How does a small protein hold on to a surface where exposed hydrophobic side chains lie among charges, prolines and bare backbone? It has to cover the greasy parts without leaving polar groups stripped of water and unpartnered. That is the problem posed by this site on a UTRA domain-containing protein from Actinoallomurus, approached here with a 74-residue minibinder.

The target sequence: MPDAPAGRPRPIRLLLNRAETEDPGEVTVVEQRPARAVVAGLLSVSEGAALVLRQRVVVEDGAPAAFLSMWLDPQLAMATGIDHVEPLTSSVRRLIESATGRHLGSVTEHLTSRRPTSAEYKALGLGRNTPVLGLLAAVTDTEGIPVLVVDVALPGDLHEVIDTYAL

The starting binder: MAEVTYRIVLESREYRELVARYARGWARQLLKMATGVPASFIRVRKYRRGDKIIVEARSLIDGSKVILEISYES

The predicted pose of the binder on its target:
């Protein structure tokens, strides 16, 4: 197996480079909502500005594996088709490049352990006090201008693994 | 061989113990998100190193790793 090592494994990079049709799941929300304060800050828009929120649950082996929330400008969402309820058949990177000519440049990730939101624990089938790993990512283009925010909630022990050890 | 380490610092030893119960799944999911490797090709280990709990997910396909270092403020 002569494969060279991949670059550092970054969840958001793969997410931005795959179409939604490549992963089992369901788009659960596509609507405009006022920007939450942290999202508004990351996108450099006014708190409460109308943004498109796209939410999707990812399923693995018949169980919820991740809950994804994507926030972006309504005009960008319309130009790329990200504001439509159908699963995306091209990656977000490709959709943005095709619609606008902008190239994605960098991602800043923030990880935290937190309680799930009501949408998250319902979609993931968790108790309301079961902690999730939250990954909040701000994506900018190659000129440093904000493009979108992705908020990922991971549920934890969905597939317990029995470890085998040598004696 | 590529790896990334995420450091999670929690408010108390008790909360770290709670969070550590879920961390195997988190590490697996992070690596799967990062690489696309199916779950059946991901091995997860959890162990202690001093006052930290270390959770490592490793891909059997390409050796990539995600490591969670979980500690608390003393």
């Amino acid at each position: 197996m002569p494969d060279a090592p991949a670059g550092r494994p970054r969840p958001i990079r793969l997410l931005l480079n795959r179409a939604e049709t490549e992963d089992p799941g369901e788009v659960t929300v596509v609507e405009q909502r006022p920007a939450r304060a942290v999202v508004a800050g990351l996108l450099s828009v006014s708190e409460g500005a109308a943004l498109v929120l796209r939410q999707r649950v990812v399923v693995e082996d018949g169980a919820p594996a991740a809950f994804l929330s994507m926030w972006l400008d309504p005009q960008l969402a319309m130009a790329t088709g990200i504001d439509h309820v159908e699963p995306l058949t091209s990656s977000v990177r490709r959709l943005i490049e095709s619609a606008t000519g902008r190239h994605l440049g960098s991602v800043t990730e923030h990880l935290t352990s937190r309680r799930p939101t009501s949408a998250e624990y319902k979609a993931l089938g968790l108790g309301r006090n079961t902690p999730v790993l939250g990954l909040l990512a701000a994506v900018t283009d190659t000129e440093g201008i904000p493009v979108l925010v992705v908020d990922v909630a991971l549920p934890g022990d969905l597939h317990e693994v029995i470890d085998t050890y040598a004696l | 061989m590529a790896e990334v380490t995420y450091r999670i610092v929690l408010e108390s030893r008790e909360y770290r113990e709670l969070v550590a119960r879920y961390a195997r799944g988190w590490a697996r999911q992070l690596l799967k998100m990062a690489t696309g490797v199916p779950a059946s090709f991901i091995r997860v280990r959890k162990y202690r190193r001093g006052d930290k709990i270390i959770v490592e997910a490793r891909s059997l396909i390409d050796g990539s790793k995600v490591i969670l270092e979980i500690s608390y403020e003393s």

All structures and outcomes here are computational predictions, so each verdict reflects a computed interface rather than a measured affinity. Each step makes one or more replacements in the incumbent, the best design so far, and is judged against it.

Step 1. What does G25A do in the binder's first helix? Result: it is disfavored by the calculation. G25 only grazes target G156 and D157, and with alanine there the complex has no reliable pose. Alanine usually suits a helix, but the target loop may pass too close to admit a methyl group. Glycine stays.

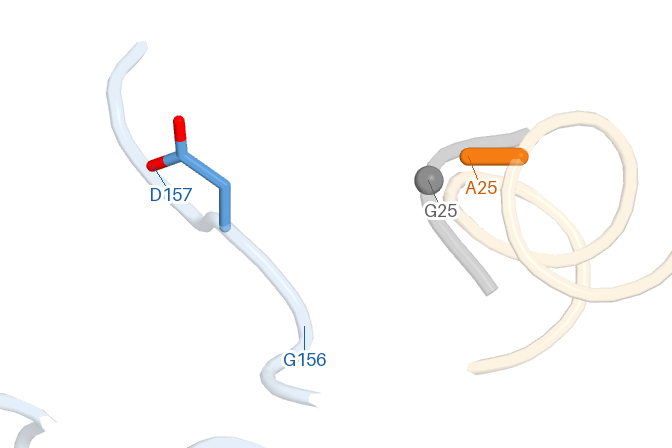
G25A beside target G156 and D157, with the old side chain in gray, the new one in orange and target residues in blue. These views use one predicted model apiece and draw its polar contacts as dashes; the text follows the consensus of the predictions, so the two can differ.

Step 2. How does I8L fare in the binder's first strand? Result: computed binding goes up. Isoleucine merely brushes target L133, whereas leucine packs against L111, T112 and L133. The two are isomers, so shape is the likely cause: leucine branches farther from the backbone, which may carry its methyl groups onto the target's strands. L8 joins the incumbent.

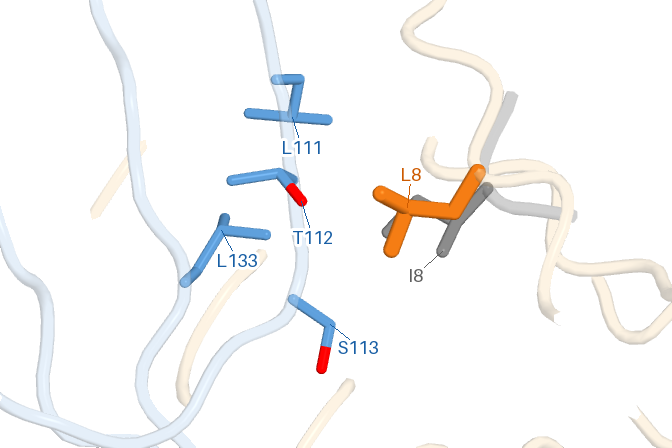
I8L with target L111, T112, S113 and L133.

Step 3. What about L8V at the same position? Result: it is predicted to destabilize the complex severely. Leucine's packing on target L111, T112 and L133 gives way to a model with no trustworthy pose. Valine branches early, like isoleucine, and is shorter still, which fits the idea that this position needs reach. Leucine remains.

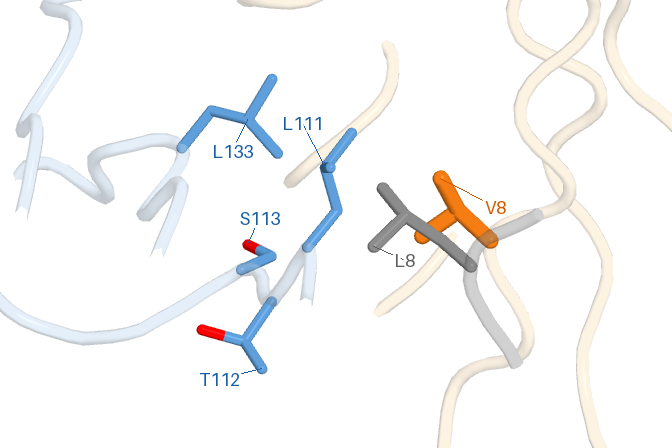
L8V with target L111, T112, S113 and L133.

Step 4. What comes of Q29I+L31E in the first helix? Result: the calculation disfavors the pair. Q29 rests on target L154, and isoleucine extends that to A65 and P155. Meanwhile L31 loses its light touch on target P9, with glutamate finding no steady partner. Binder R21 and Y22 pick up target L158, and binder A2 picks up P9. The added contacts do not explain the decline, and neither replacement can be blamed alone. Both are dropped.

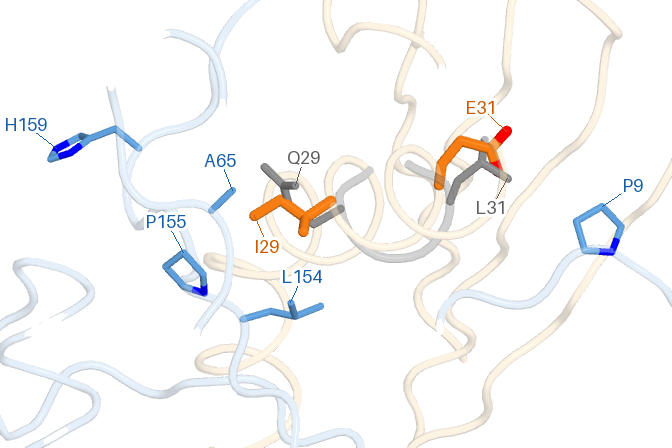
Q29I+L31E with target P9, A65, L154, P155 and H159.

Step 5. How does A34V, farther along that helix, compare? Result: computed binding goes down. Alanine sits against target P9, R10 and P11, while valine keeps only the prolines. Binder A2 gains P9, but binder V4 loses target R8 and P9. The larger side chain probably nudges this stretch of target out of place, and alanine is retained.

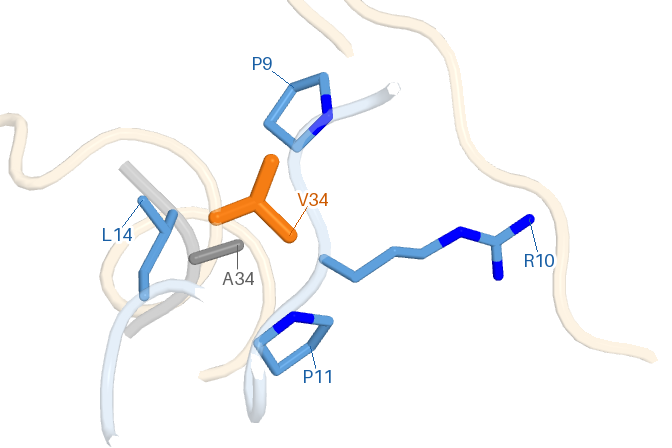
A34V with target P9, R10, P11 and L14.

Step 6. What happens with A2R near the binder's N terminus? Result: it is predicted to stabilize the complex. Alanine skims target G7, R8 and P9, whereas R2 forms a hydrogen bond to the backbone of G7. This may help secure the target's loop, whose backbone offers polar partners despite the neighboring positive charges. R2 is carried forward.

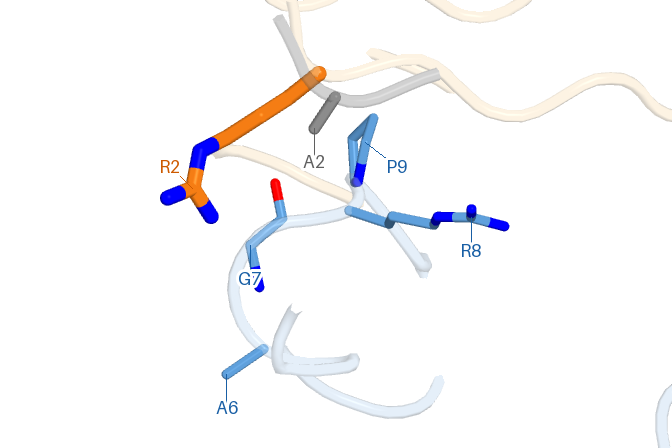
A2R with target A6, G7, R8 and P9.

Step 7. And E3Q, one residue along? Result: the calculation is essentially indifferent. Glutamate and glutamine both make only glancing contact with target R8 and P9, so the negative charge seems to contribute little. The incumbent keeps E3.

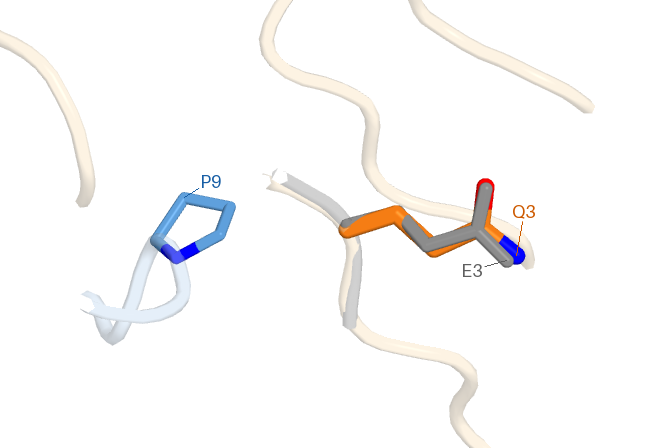
E3Q near target P9.

Step 8. What is the effect of R2S+Y22D? Result: computed binding falls sharply. S2 preserves the hydrogen bond to the backbone of target G7. Y22, however, lies across target T130, P131, G156, D157 and L158, and aspartate only grazes P131, G156 and D157. Losing the ring and placing a negative charge near D157 is the likelier cause, although the replacements are not tested separately. Neither is kept.

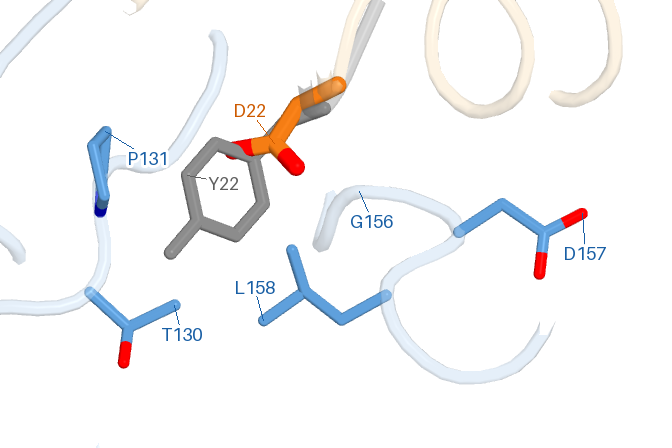
Y22D with target T130, P131, G156, D157 and L158.

Step 9. How does the binder respond to L8I+L68F, in its first and fourth strands? Result: the pair is strongly disfavored by the calculation. In the incumbent, L8 packs on target L111, T112 and S113, and binder L68 lightly touches L111. The variant yields no dependable pose. Returning to isoleucine undoes an earlier gain and phenylalanine may add crowding, but their shares are unknown. Both leucines stay.

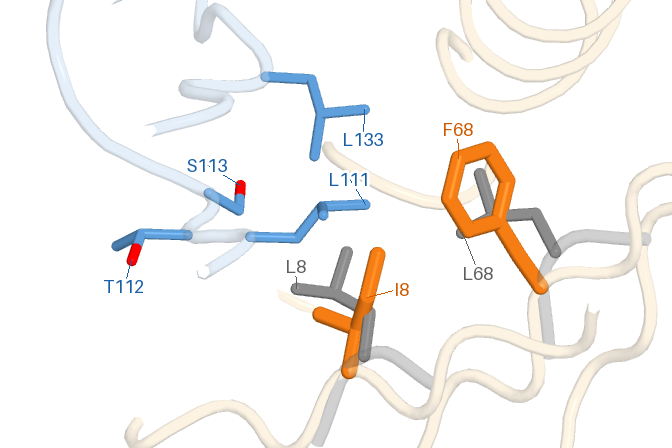
L8I+L68F with target L111, T112, S113 and L133.

Step 10. What follows from V4T+A39S? Result: together they are predicted to stabilize the complex. V4 packs on target R8, P9 and R10. Threonine, similar in shape, keeps P9 and R10 and adds a hydrogen bond to the backbone of P9. In a binder loop, S39 retains alanine's backbone hydrogen bond to target E60 and adds another to that residue, while binder S64 loses contact with P9. Each small hydroxyl side chain seems to find a nearby partner, though either could account for the gain. Both enter the incumbent.

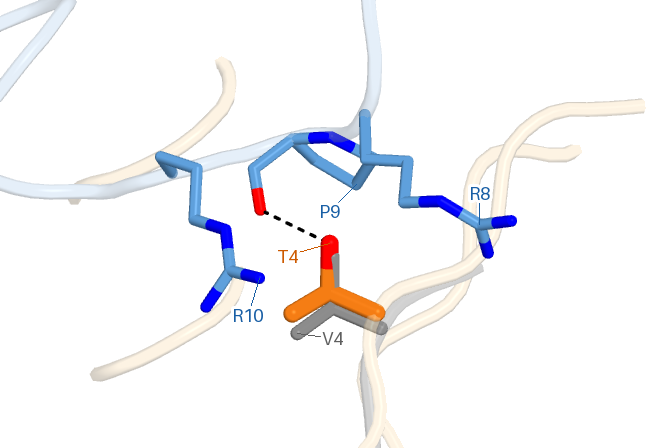
V4T with target R8, P9 and R10.

Step 11. What does Y6F change? Result: computed binding stays about level. Phenylalanine keeps tyrosine's packing on target P11 and L111 but, lacking the hydroxyl, loses the contact and hydrogen bond with E109. Binder M33 gains target L154. The ring appears to matter more than the bond, and Y6 stays.

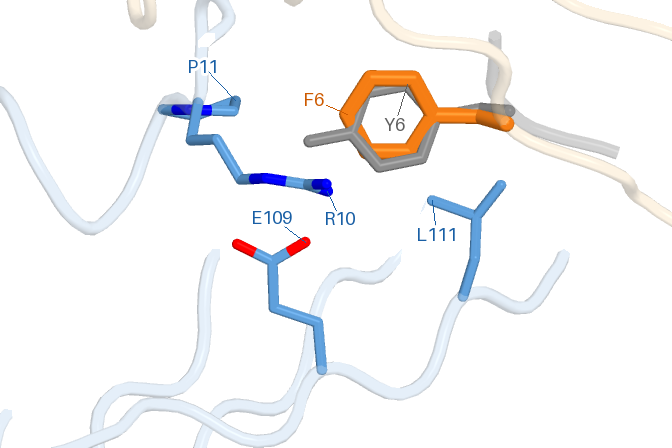
Y6F with target R10, P11, E109 and L111.

Step 12. Where does Y6W+K32Y lead? Result: predicted stability is largely unchanged. Tryptophan still packs on target P11 and L111 and hydrogen-bonds to E109. Y32 exchanges lysine's salt bridge with target E60 for packing on E60 and A65. Other contacts shuffle, with binder M33 moving from target V152 to V58. Both positions may be tolerant, or the effects may cancel. The incumbent stands.

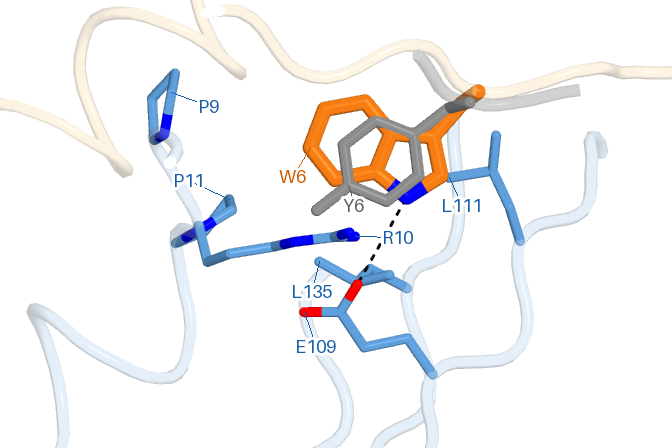
Y6W with target P9, R10, P11, E109, L111 and L135.

Step 13. How does G36E play out in the loop after the first helix? Result: it is predicted to destabilize the complex greatly. Glycine scarcely meets target L14 and R18, while glutamate packs on L14 and forms a salt bridge with R18. Yet binder S39 loses its backbone hydrogen bond to target E60. Glycine may permit a turn that other residues strain, at a cost the salt bridge cannot repay. G36 is kept.

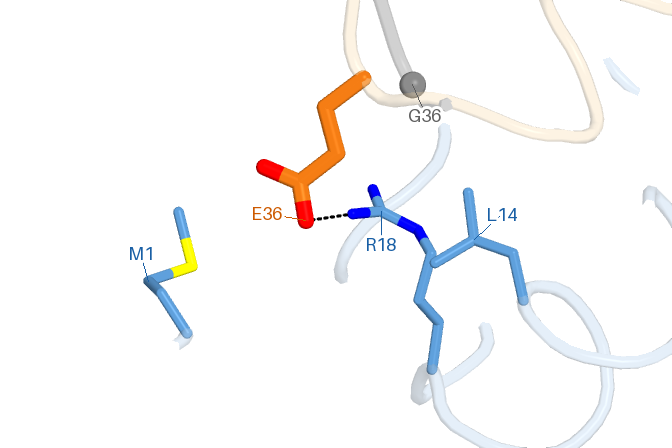
G36E with target M1, L14 and R18.

Step 14. What about R7K+R21I? Result: the calculation finds little to choose between this and the incumbent. Binder position 7 brushes target L111 either way, and position 21 trades a faint contact with target D157 for one with L158. Binder Y22 gains target L158 and W26 gains P155, to no evident benefit. Both replaced positions look peripheral, and the arginines remain.

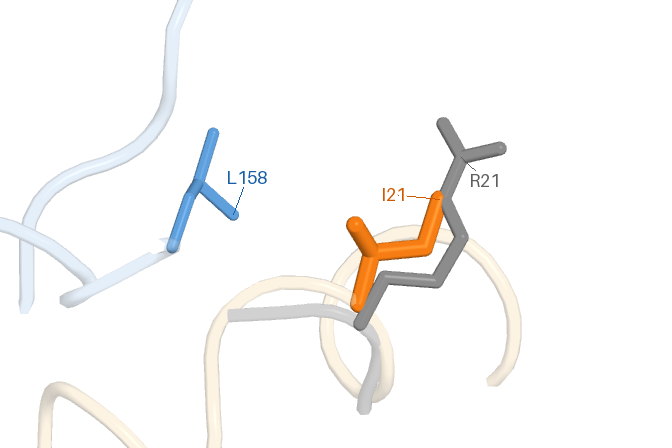
R21I near target L158.

Step 15. What does Q29A+K32L do on the first helix? Result: the pair is favored by the calculation. A29 keeps glutamine's contact with target L154 but gives up A65, and L32 packs on target E60 without lysine's salt bridge. Binder M33 leaves target V152 for V58 and A66, while W26 loses target G156 and its hydrogen bond to the backbone of L154. Alanine and leucine both suit helices and may let this one settle differently, but the contacts alone do not explain the gain or say which is responsible. Both are adopted.

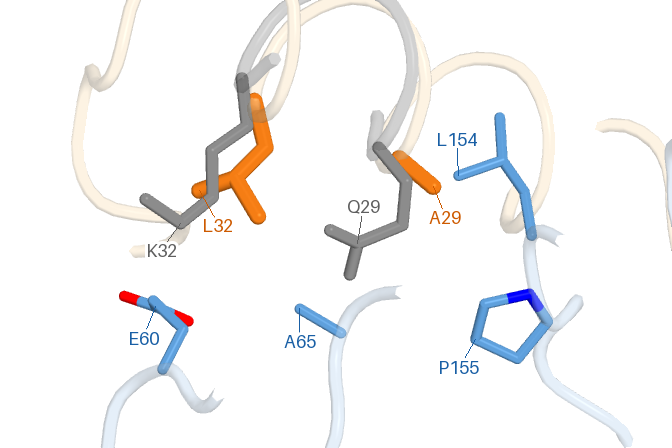
Q29A+K32L with target E60, A65, L154 and P155.

Step 16. How does L30F fare? Result: computed binding drops. Leucine packs on target L133 and L154, whereas phenylalanine keeps L154 and swaps L133 for P11. Binder W26 gains a hydrogen bond to the backbone of target P131, but binder T4 loses target R10 and Y6 loses P11. The ring may be wedging its neighbors away, and L30 stays.

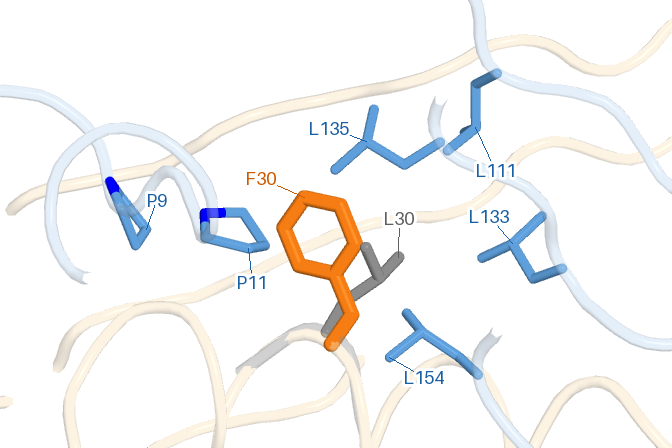
L30F with target P9, P11, L111, L133, L135 and L154.

The best design overall is the one from step 15, carrying A2R+V4T+I8L+Q29A+K32L+A39S. The calculation favors it over the start by a wide margin and models its interface with confidence.

The final binder: MRETTYRLVLESREYRELVARYARGWARALLLMATGVPSSFIRVRKYRRGDKIIVEARSLIDGSKVILEISYES

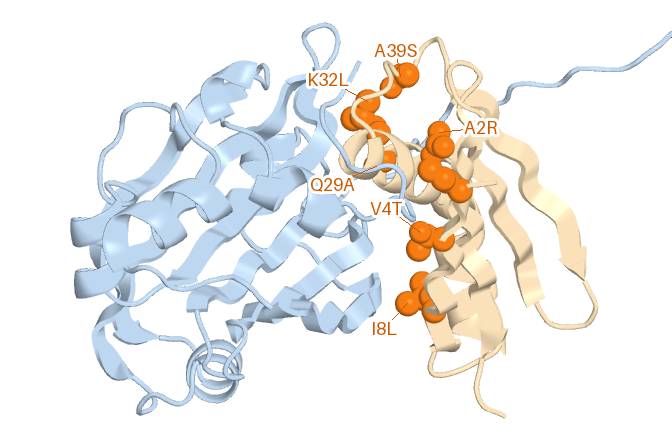
The whole final complex, with the target in pale blue, the binder in pale orange and side chains that differ from the start as orange spheres.

So what does this target want? The predictions favor a closely fitted hydrophobic face, built from the binder's first strand and helix. That means leucine at 8 against target L111 and T112, leucine at 30 against L133 and L154, and an aromatic ring at 6 over P11 and L111. Binder Y22 and W26 cover the region around target P131, and M33 lies against P11, V58 and A66, although W26 and M33 are never varied. A29 and L32 are favored as a pair.

At the edges, the predictions favor R2 beside target G7 and, together, T4 and S39 hydrogen-bonding to the target's P9 backbone and E60. They favor keeping G25, A34 and G36 small, and argue against early branching at 8, phenylalanine at 30 and probably aspartate at 22. A salt bridge is no guarantee here: one design gains one and falls far behind in computed binding, while another gives one up and moves ahead.